Q: What surface does this nanobody cover on its target, the MaoC family dehydratase N-terminal domain-containing protein from Calidifontibacillus erzurumensis?

A: A largely hydrophobic patch of helices, strands and loops, with a few charged side chains. The structures and binding changes discussed here are all computed, not measured.

Q: The target sequence is: MHYSSFIGKKTETVSIIIPRNIVREYAETVGLSLDIYTDVEKAREAGYPDLVLPATYPVLFWRYVKIPWLDLNLPLIHGKQSFSYNEPLVANQTYDCFIQLTDVSEKEKGNFLLQFLTHRLVITKNGDEAATATSVLILKNEKK

The starting nanobody is: EVQLVESGGGLVQAGGSLRLSCVASGITIGFDLLAWYRQPPGNERDWVATIDFGIPSYADSVKGRFTVSRDNAKNTLYLQMNSLEPEDTATYYCWDFFRNIWGQGTLVTVSS

Computed backbone of the complex, before any changes:
């Protein structure tokens, strides 16, 4: 597939709320114990209205978004991952999310073509960007 | 039917290695959050390792010795266990976070 023709394309936007119990359970499952992830009263003492989502949580927003140009059942290799925050994400708040294909590059290696697909997952609250997660996904195909 | 099936457990000498597999059927694991837990004999189930998208996390007791990974083409989660100690003796379970599905477990026994 010629992914370069989809550079700049955005998914439909979805609205997402992460329940408090999911945030707490996630924190435990990734080995995080800070009170702002698990104890609502401590999170409120720190100035947040509810539990704070751990910094790595945004990659899980991929599960809520349909991506018309990419079949997630492909044998995708996960490459580089980065995050950017304008504000922490908080449980029981409504966020909007979409994914954009921002770059496609290719490299020939022997008999294979490697395609590097850069996707930017964007999370907004009330129209303002709250956070992003940028993922490089890699497809390896034999040459035509 | 959605299932997670662990394999690769067995008896191993201290200092040895094992690789556990967890094969999913009835679902595609994709980028879902998957984890390994273990239950030592007579004890509660303890968290071991998680792979979140492509991001691994480890309990302090296994850090540097265990490696979690996934192979999406094979719909399989792995746990590579090196430098095994008798304290690693447990039944090991894989777990799908969002679906709240556990495998049946695979027993690992580490002899001194």
């Amino acid at each position: 597939m010629h992914y370069s023709s989809f550079i700049g394309k955005k998914t439909e936007t979805v609205s997402i709320i992460i329940p408090r119990n999911i945030v707490r359970e996630y924190a435990e499952t990734v080995g995080l114990s800070l009170d702002i992830y698990t104890d609502v009263e401590k999170a409120r003492e720190a100035g947040y209205p509810d539990l704070v989502l751990p910094a790595t949580y945004p990659v899980l927003f991929w599960r809520y978004v349909k991506i018309p140009w990419l079949d997630l059942n492909l044998p995708l290799i996960h490459g580089k991952q980065s995050f950017s925050y304008n504000e922490p994400l908080v449980a029981n708040q409504t966020y909007d999310c979409f994914i954009q294909l921002t770059d496609v590059s290719e490299k020939e290696k022997g008999n294979f073509l490697l395609q590097f697909l850069t996707h930017r997952l964007v999370i907004t609250k009330n129209g303002d960007e709250a956070a992003t997660a940028t993922s490089v996904l890699i497809l390896k195909n034999e040459k035509k | 039917e959605v299932q997670l099936v662990e394999s690769g457990g067995g008896l191993v000498q201290a200092g040895g290695s094992l690789r556990l597999s967890c094969v999913a059927s009835g679902i595609t694991i994709g980028f879902d959050l998957l984890a390994w837990y273990r239950q030592p004999p007579g004890n509660e189930r303890d968290w071991v390792a998680t792979i979140d998208f492509g991001i691994p996390s480890y309990a302090d007791s296994v850090k540097g010795r265990f490696t979690v990974s996934r192979d999406n083409a094979k719909n399989t989660l792995y746990l590579q266990m090196n430098s095994l100690e008798p304290e690693d003796t447990a039944t090991y379970y894989c777990w799908d976070f969002f679906r709240n599905i556990w495998g049946q477990g695979t027993l690992v026994t580490v002899s001194s």

Numbering is sequential along each chain, and each round mutates the parent, the best design so far. Does L33Y/T50D impair binding?

A: Yes, predicted binding is severely impaired. Binder L33 in CDR1 rests on target Y26 and L60, while T50 in CDR2 hydrogen-bonds to the backbone of target T29. The variant has no reliable pose. Tyrosine's bulk or a buried aspartate could be responsible.

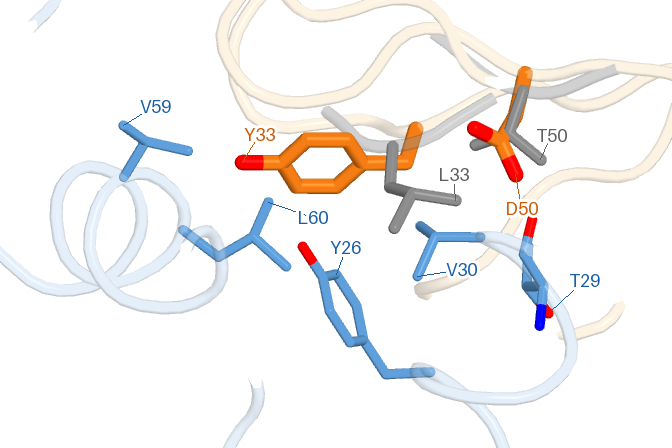
L33Y/T50D laid onto the parent's pose near target Y26, T29 and L60, with old side chains gray, new ones orange and target residues blue. These views use one predicted model apiece and draw its polar contacts as dashes; the description keeps to bonds found in a majority of the models.

Q: Which way does F97Y shift affinity?

A: Downward; predicted affinity drops sharply. Binder F97 in CDR3 lies against target I22, E25 and Y26. Tyrosine keeps the last two contacts and hydrogen-bonds to the I22 backbone, so the contacts don't explain the loss. Burying a hydroxyl may cost more than that bond repays.

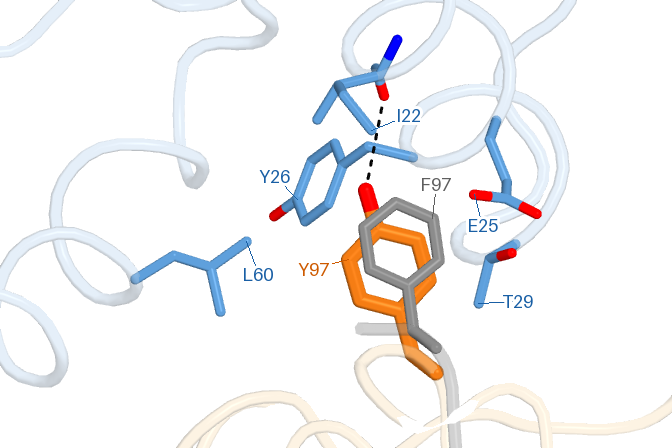
F97Y beside target I22, E25 and Y26.

Q: Does F53E/F97L gain or lose affinity?

A: It loses a great deal in the prediction, and no dependable pose emerges. Binder F53 in CDR2 sits among target V59, W62, H78 and L137, a greasy setting that probably disfavors glutamate. Losing the ring at binder position 97 may also contribute.

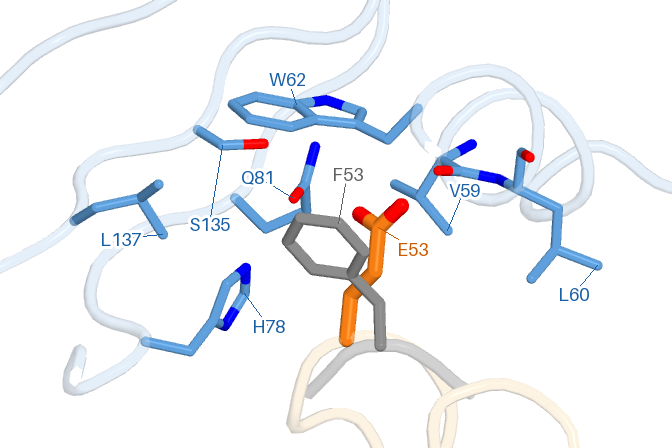
F53E laid onto the parent's pose, among target V59, W62, H78 and L137.

Q: Does L33P/N100K impair binding?

A: No, predicted binding improves, and this becomes the parent. Binder P33 keeps target L60 but leaves Y26. In CDR3, where N100 had no lasting contact, lysine forms a salt bridge with target E25. Binder R99 also no longer sits near the like-charged target R63, though binder Y37 loses its hydrogen bond to target T29. Better charge pairing or a stiffer CDR1 could explain the gain.

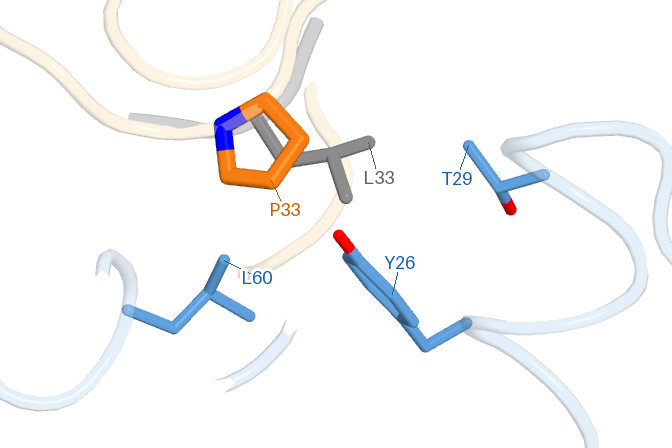
L33P beside target Y26, T29 and L60.

Q: Which way does G54A/S57F/R99H shift affinity?

A: Upward; affinity likely rises, and all three mutations carry forward. In CDR2, A54 settles against target H78, which glycine only grazed, and F57 reaches target T56 as well as serine's partner, V30. Binder position 99 has no stable contact before or after. Framework N72 gains a hydrogen bond to the backbone of target L76. Fuller packing probably helps, though no one mutation can take the credit.

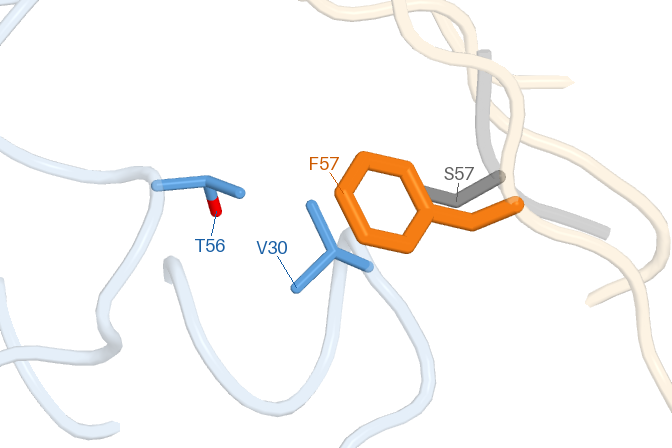
S57F beside target V30 and T56.

Q: Does F53M gain or lose affinity?

A: Neither; predicted affinity is conserved, and the parent stays. Methionine meets target V59 and H78 just as the ring does, suggesting that a long, flexible hydrophobic chain can substitute here.

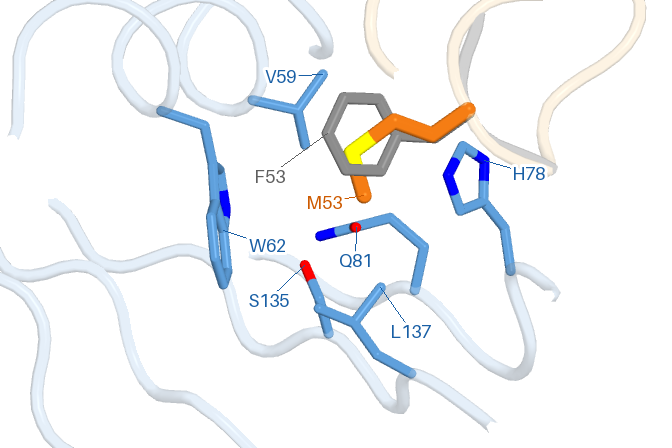
F53M among target V59, W62 and H78.

Q: Does D52F impair binding?

A: Yes, modelled binding is weaker. Binder D52 in CDR2 touches and hydrogen-bonds to target Y26. Phenylalanine gives up the bond and spreads over target Y26, V59 and L60, while binder T50 loses target V30. The ring may be too bulky, nudging its neighbors out of place despite the added contacts.

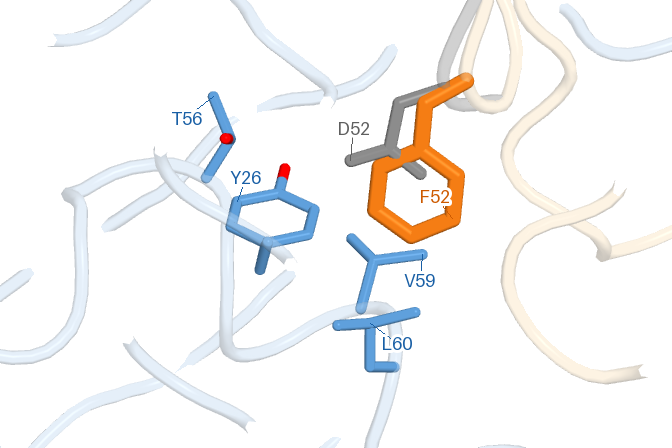
D52F beside target Y26, V59 and L60.

Q: Which way does P33V shift affinity?

A: Neither way; affinity is likely unchanged, so proline stays. Both side chains touch target L60, which suggests that compact nonpolar packing serves here without proline's rigidity.

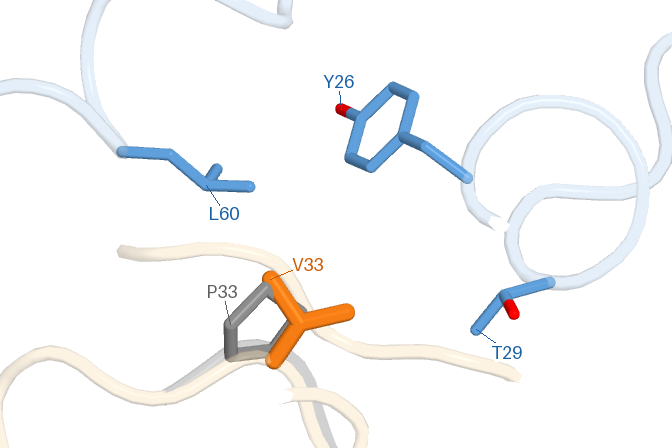
P33V beside target Y26, T29 and L60.

Q: Does F53T/F57R gain or lose affinity?

A: It loses predicted affinity. Binder T53 still reaches target V59 and H78, but R57 keeps only target V30 and lets go of T56. Binder F31 also slips off target L72 and L76. Replacing two rings with more polar side chains probably weakens hydrophobic packing, in shares that can't be separated.

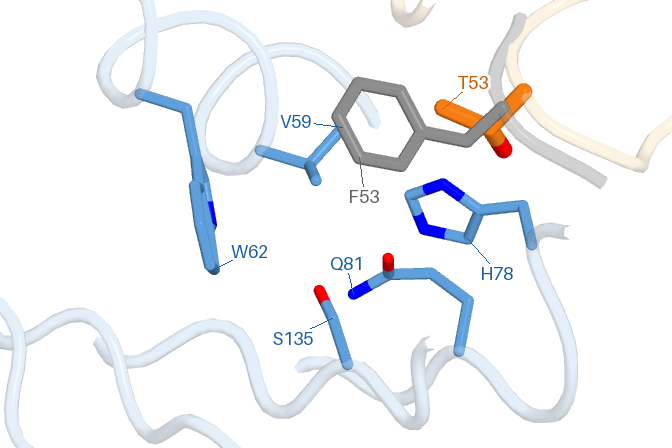
F53T among target V59, W62 and H78.

Q: Does F53I impair binding?

A: Yes, predicted binding is impaired. Isoleucine retains target V59 and H78, so the contacts alone give no reason. Like threonine, it branches next to the backbone, and it may fill this space less well than the longer phenylalanine or methionine.

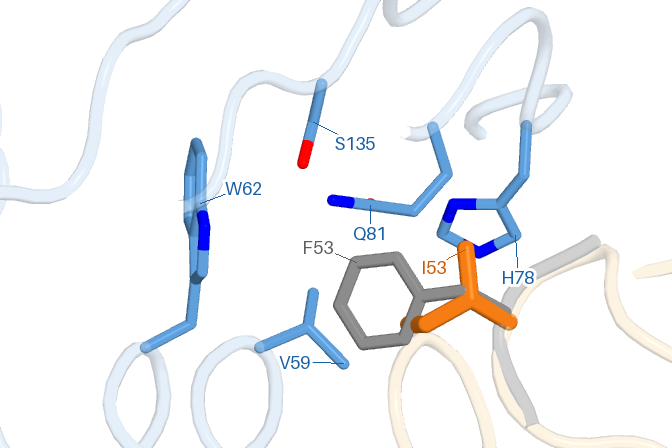
F53I among target V59, W62 and H78.

Q: Which way does F57Q/F97A shift affinity?

A: Steeply downward in the model, with no trustworthy pose. In the parent, binder F57 covers target V30 and T56, and F97 spans target E25, Y26, T29 and L60. Glutamine is polar and alanine tiny, so both patches presumably lose their hydrophobic cover.

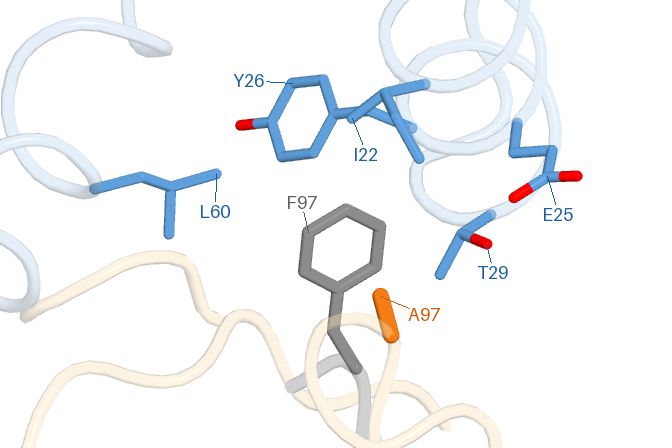
F97A beside target E25, Y26, T29 and L60.

Q: Does D32Y/F57L gain or lose affinity?

A: It loses predicted affinity heavily, and the pose is unresolved. Tyrosine cannot make the salt bridge that binder D32 in CDR1 forms with target R63, and leucine offers target V30 and T56 less surface than a ring. Either change could matter.

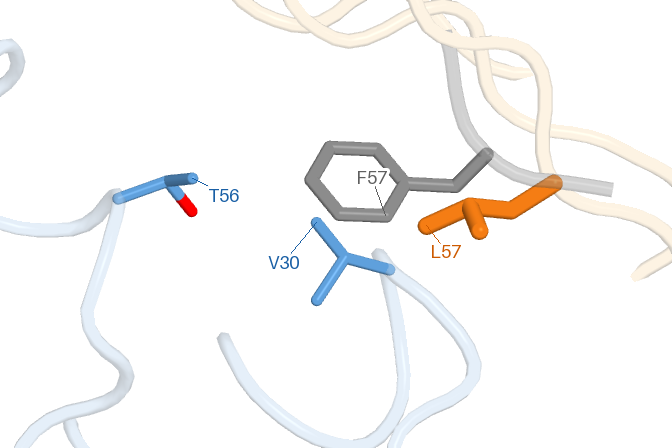
F57L beside target V30 and T56.

Q: Does D52V impair binding?

A: No, it improves predicted binding and becomes the parent. Valine stays against target Y26 without the hydrogen bond. Binder F31 gains target H78 and binder I55 regains target T56, while K100 loses some packing on target E25. A small nonpolar group probably avoids both the cost of burying aspartate and the crowding from phenylalanine.

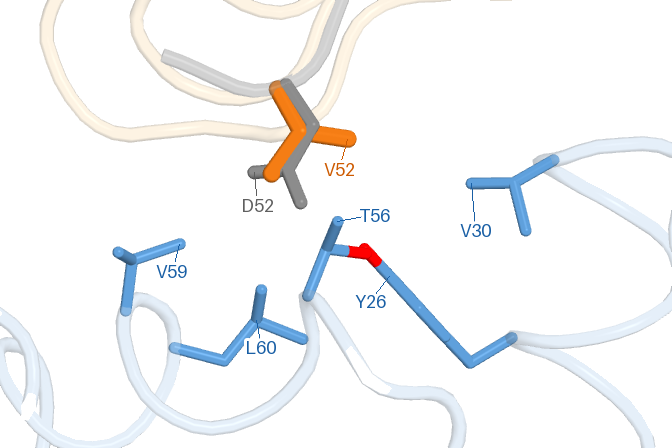
D52V among target Y26, V59 and L60.

Q: Which way does V52K/F57S shift affinity?

A: Downward; expected affinity falls a long way, and no clear pose is found. Lysine puts a long, charged chain where valine meets target Y26, and serine removes the ring over target V30 and T56. The starting nanobody docks with S57, which makes lysine the likelier cause, though it isn't tested alone.

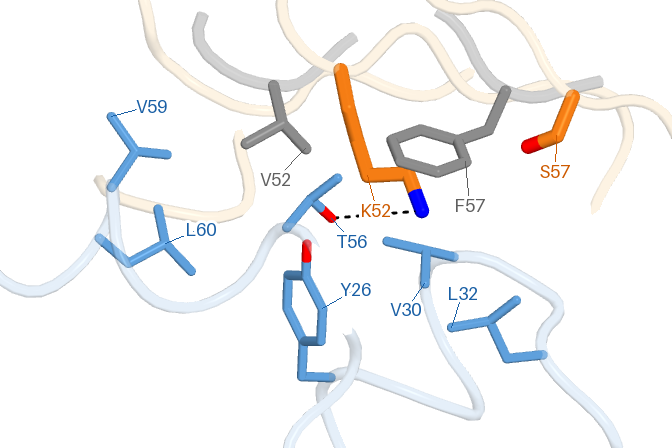
V52K/F57S near target Y26, V30, T56 and L60.

Q: Does F31A gain or lose affinity?

A: Neither; computed affinity holds, and the parent is kept. Binder F31 in CDR1 touches target W62, L72, L76, H78 and L137, whereas alanine only brushes H78. Binder R70 picks up target H78 and K100 regains its packing on target E25, which may compensate. A widely connected residue is not necessarily essential.

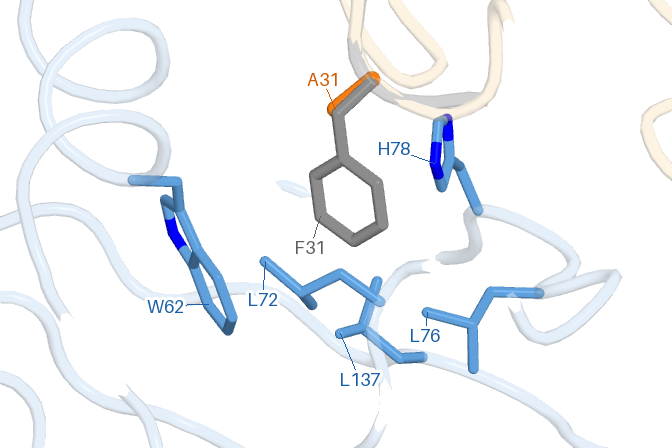
F31A among target W62, L72, L76, H78 and L137.

Q: Does T28D impair binding?

A: No; predicted binding is left intact, and the parent stays. Binder T28 in CDR1 leans on target N73, while aspartate just skims target L72 and N73. This position probably lies at the rim, where a charge can remain in water.

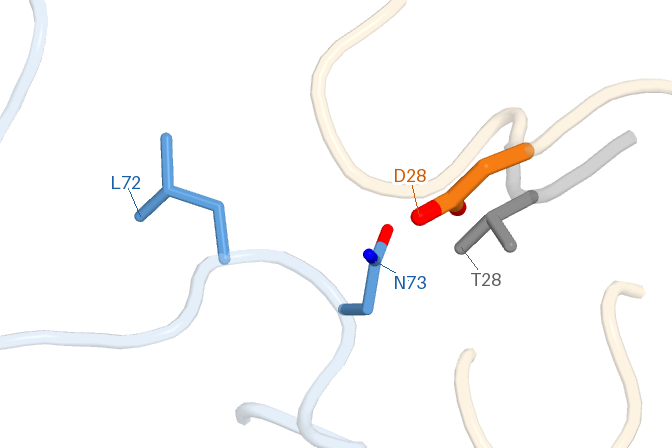
T28D beside target L72 and N73.

Q: Which design is best overall?

A: The one carrying L33P/D52V/G54A/S57F/R99H/N100K. It has a confidently modelled interface and is predicted to bind far better than the start.

Its sequence is: EVQLVESGGGLVQAGGSLRLSCVASGITIGFDPLAWYRQPPGNERDWVATIVFAIPFYADSVKGRFTVSRDNAKNTLYLQMNSLEPEDTATYYCWDFFHKIWGQGTLVTVSS

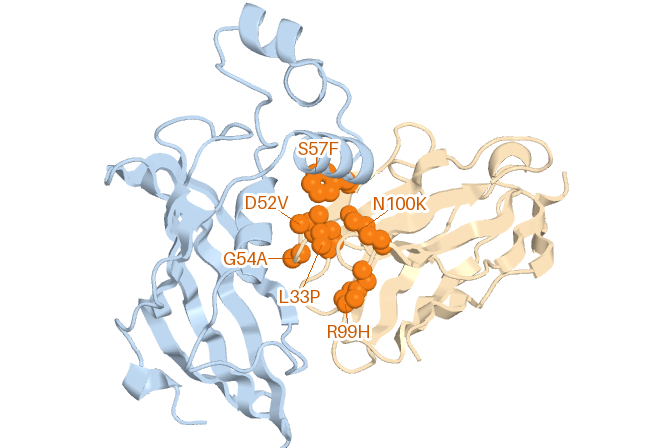
The final complex, with the target pale blue, the binder pale orange and side chains that differ from the start as orange spheres.

Q: What does this target want from a binder?

A: The predictions favor a closely fitted hydrophobic core from CDR2 and CDR3. On the binder, that means phenylalanine at 97 over target E25, Y26, T29 and L60, phenylalanine or methionine at 53 against target V59 and H78, and a small nonpolar residue at 52 against target Y26. Proline or valine suits binder position 33, beside target L60.

Binder A54, F57 and the K100 salt bridge to target E25 belong to favored combinations, though their individual worth is unresolved. Binder W47 and T50 hydrogen-bond to the backbone of target T29, and F98 covers target L60 and R63, but none is tested alone. Binder positions 28 and 31 tolerate the substitutions tried.

The predictions argue against a hydroxyl on the ring at binder position 97, a bulky ring at 52 and early branching at 53. From paired mutations, they more tentatively disfavor putting new charges into the core or giving up D32.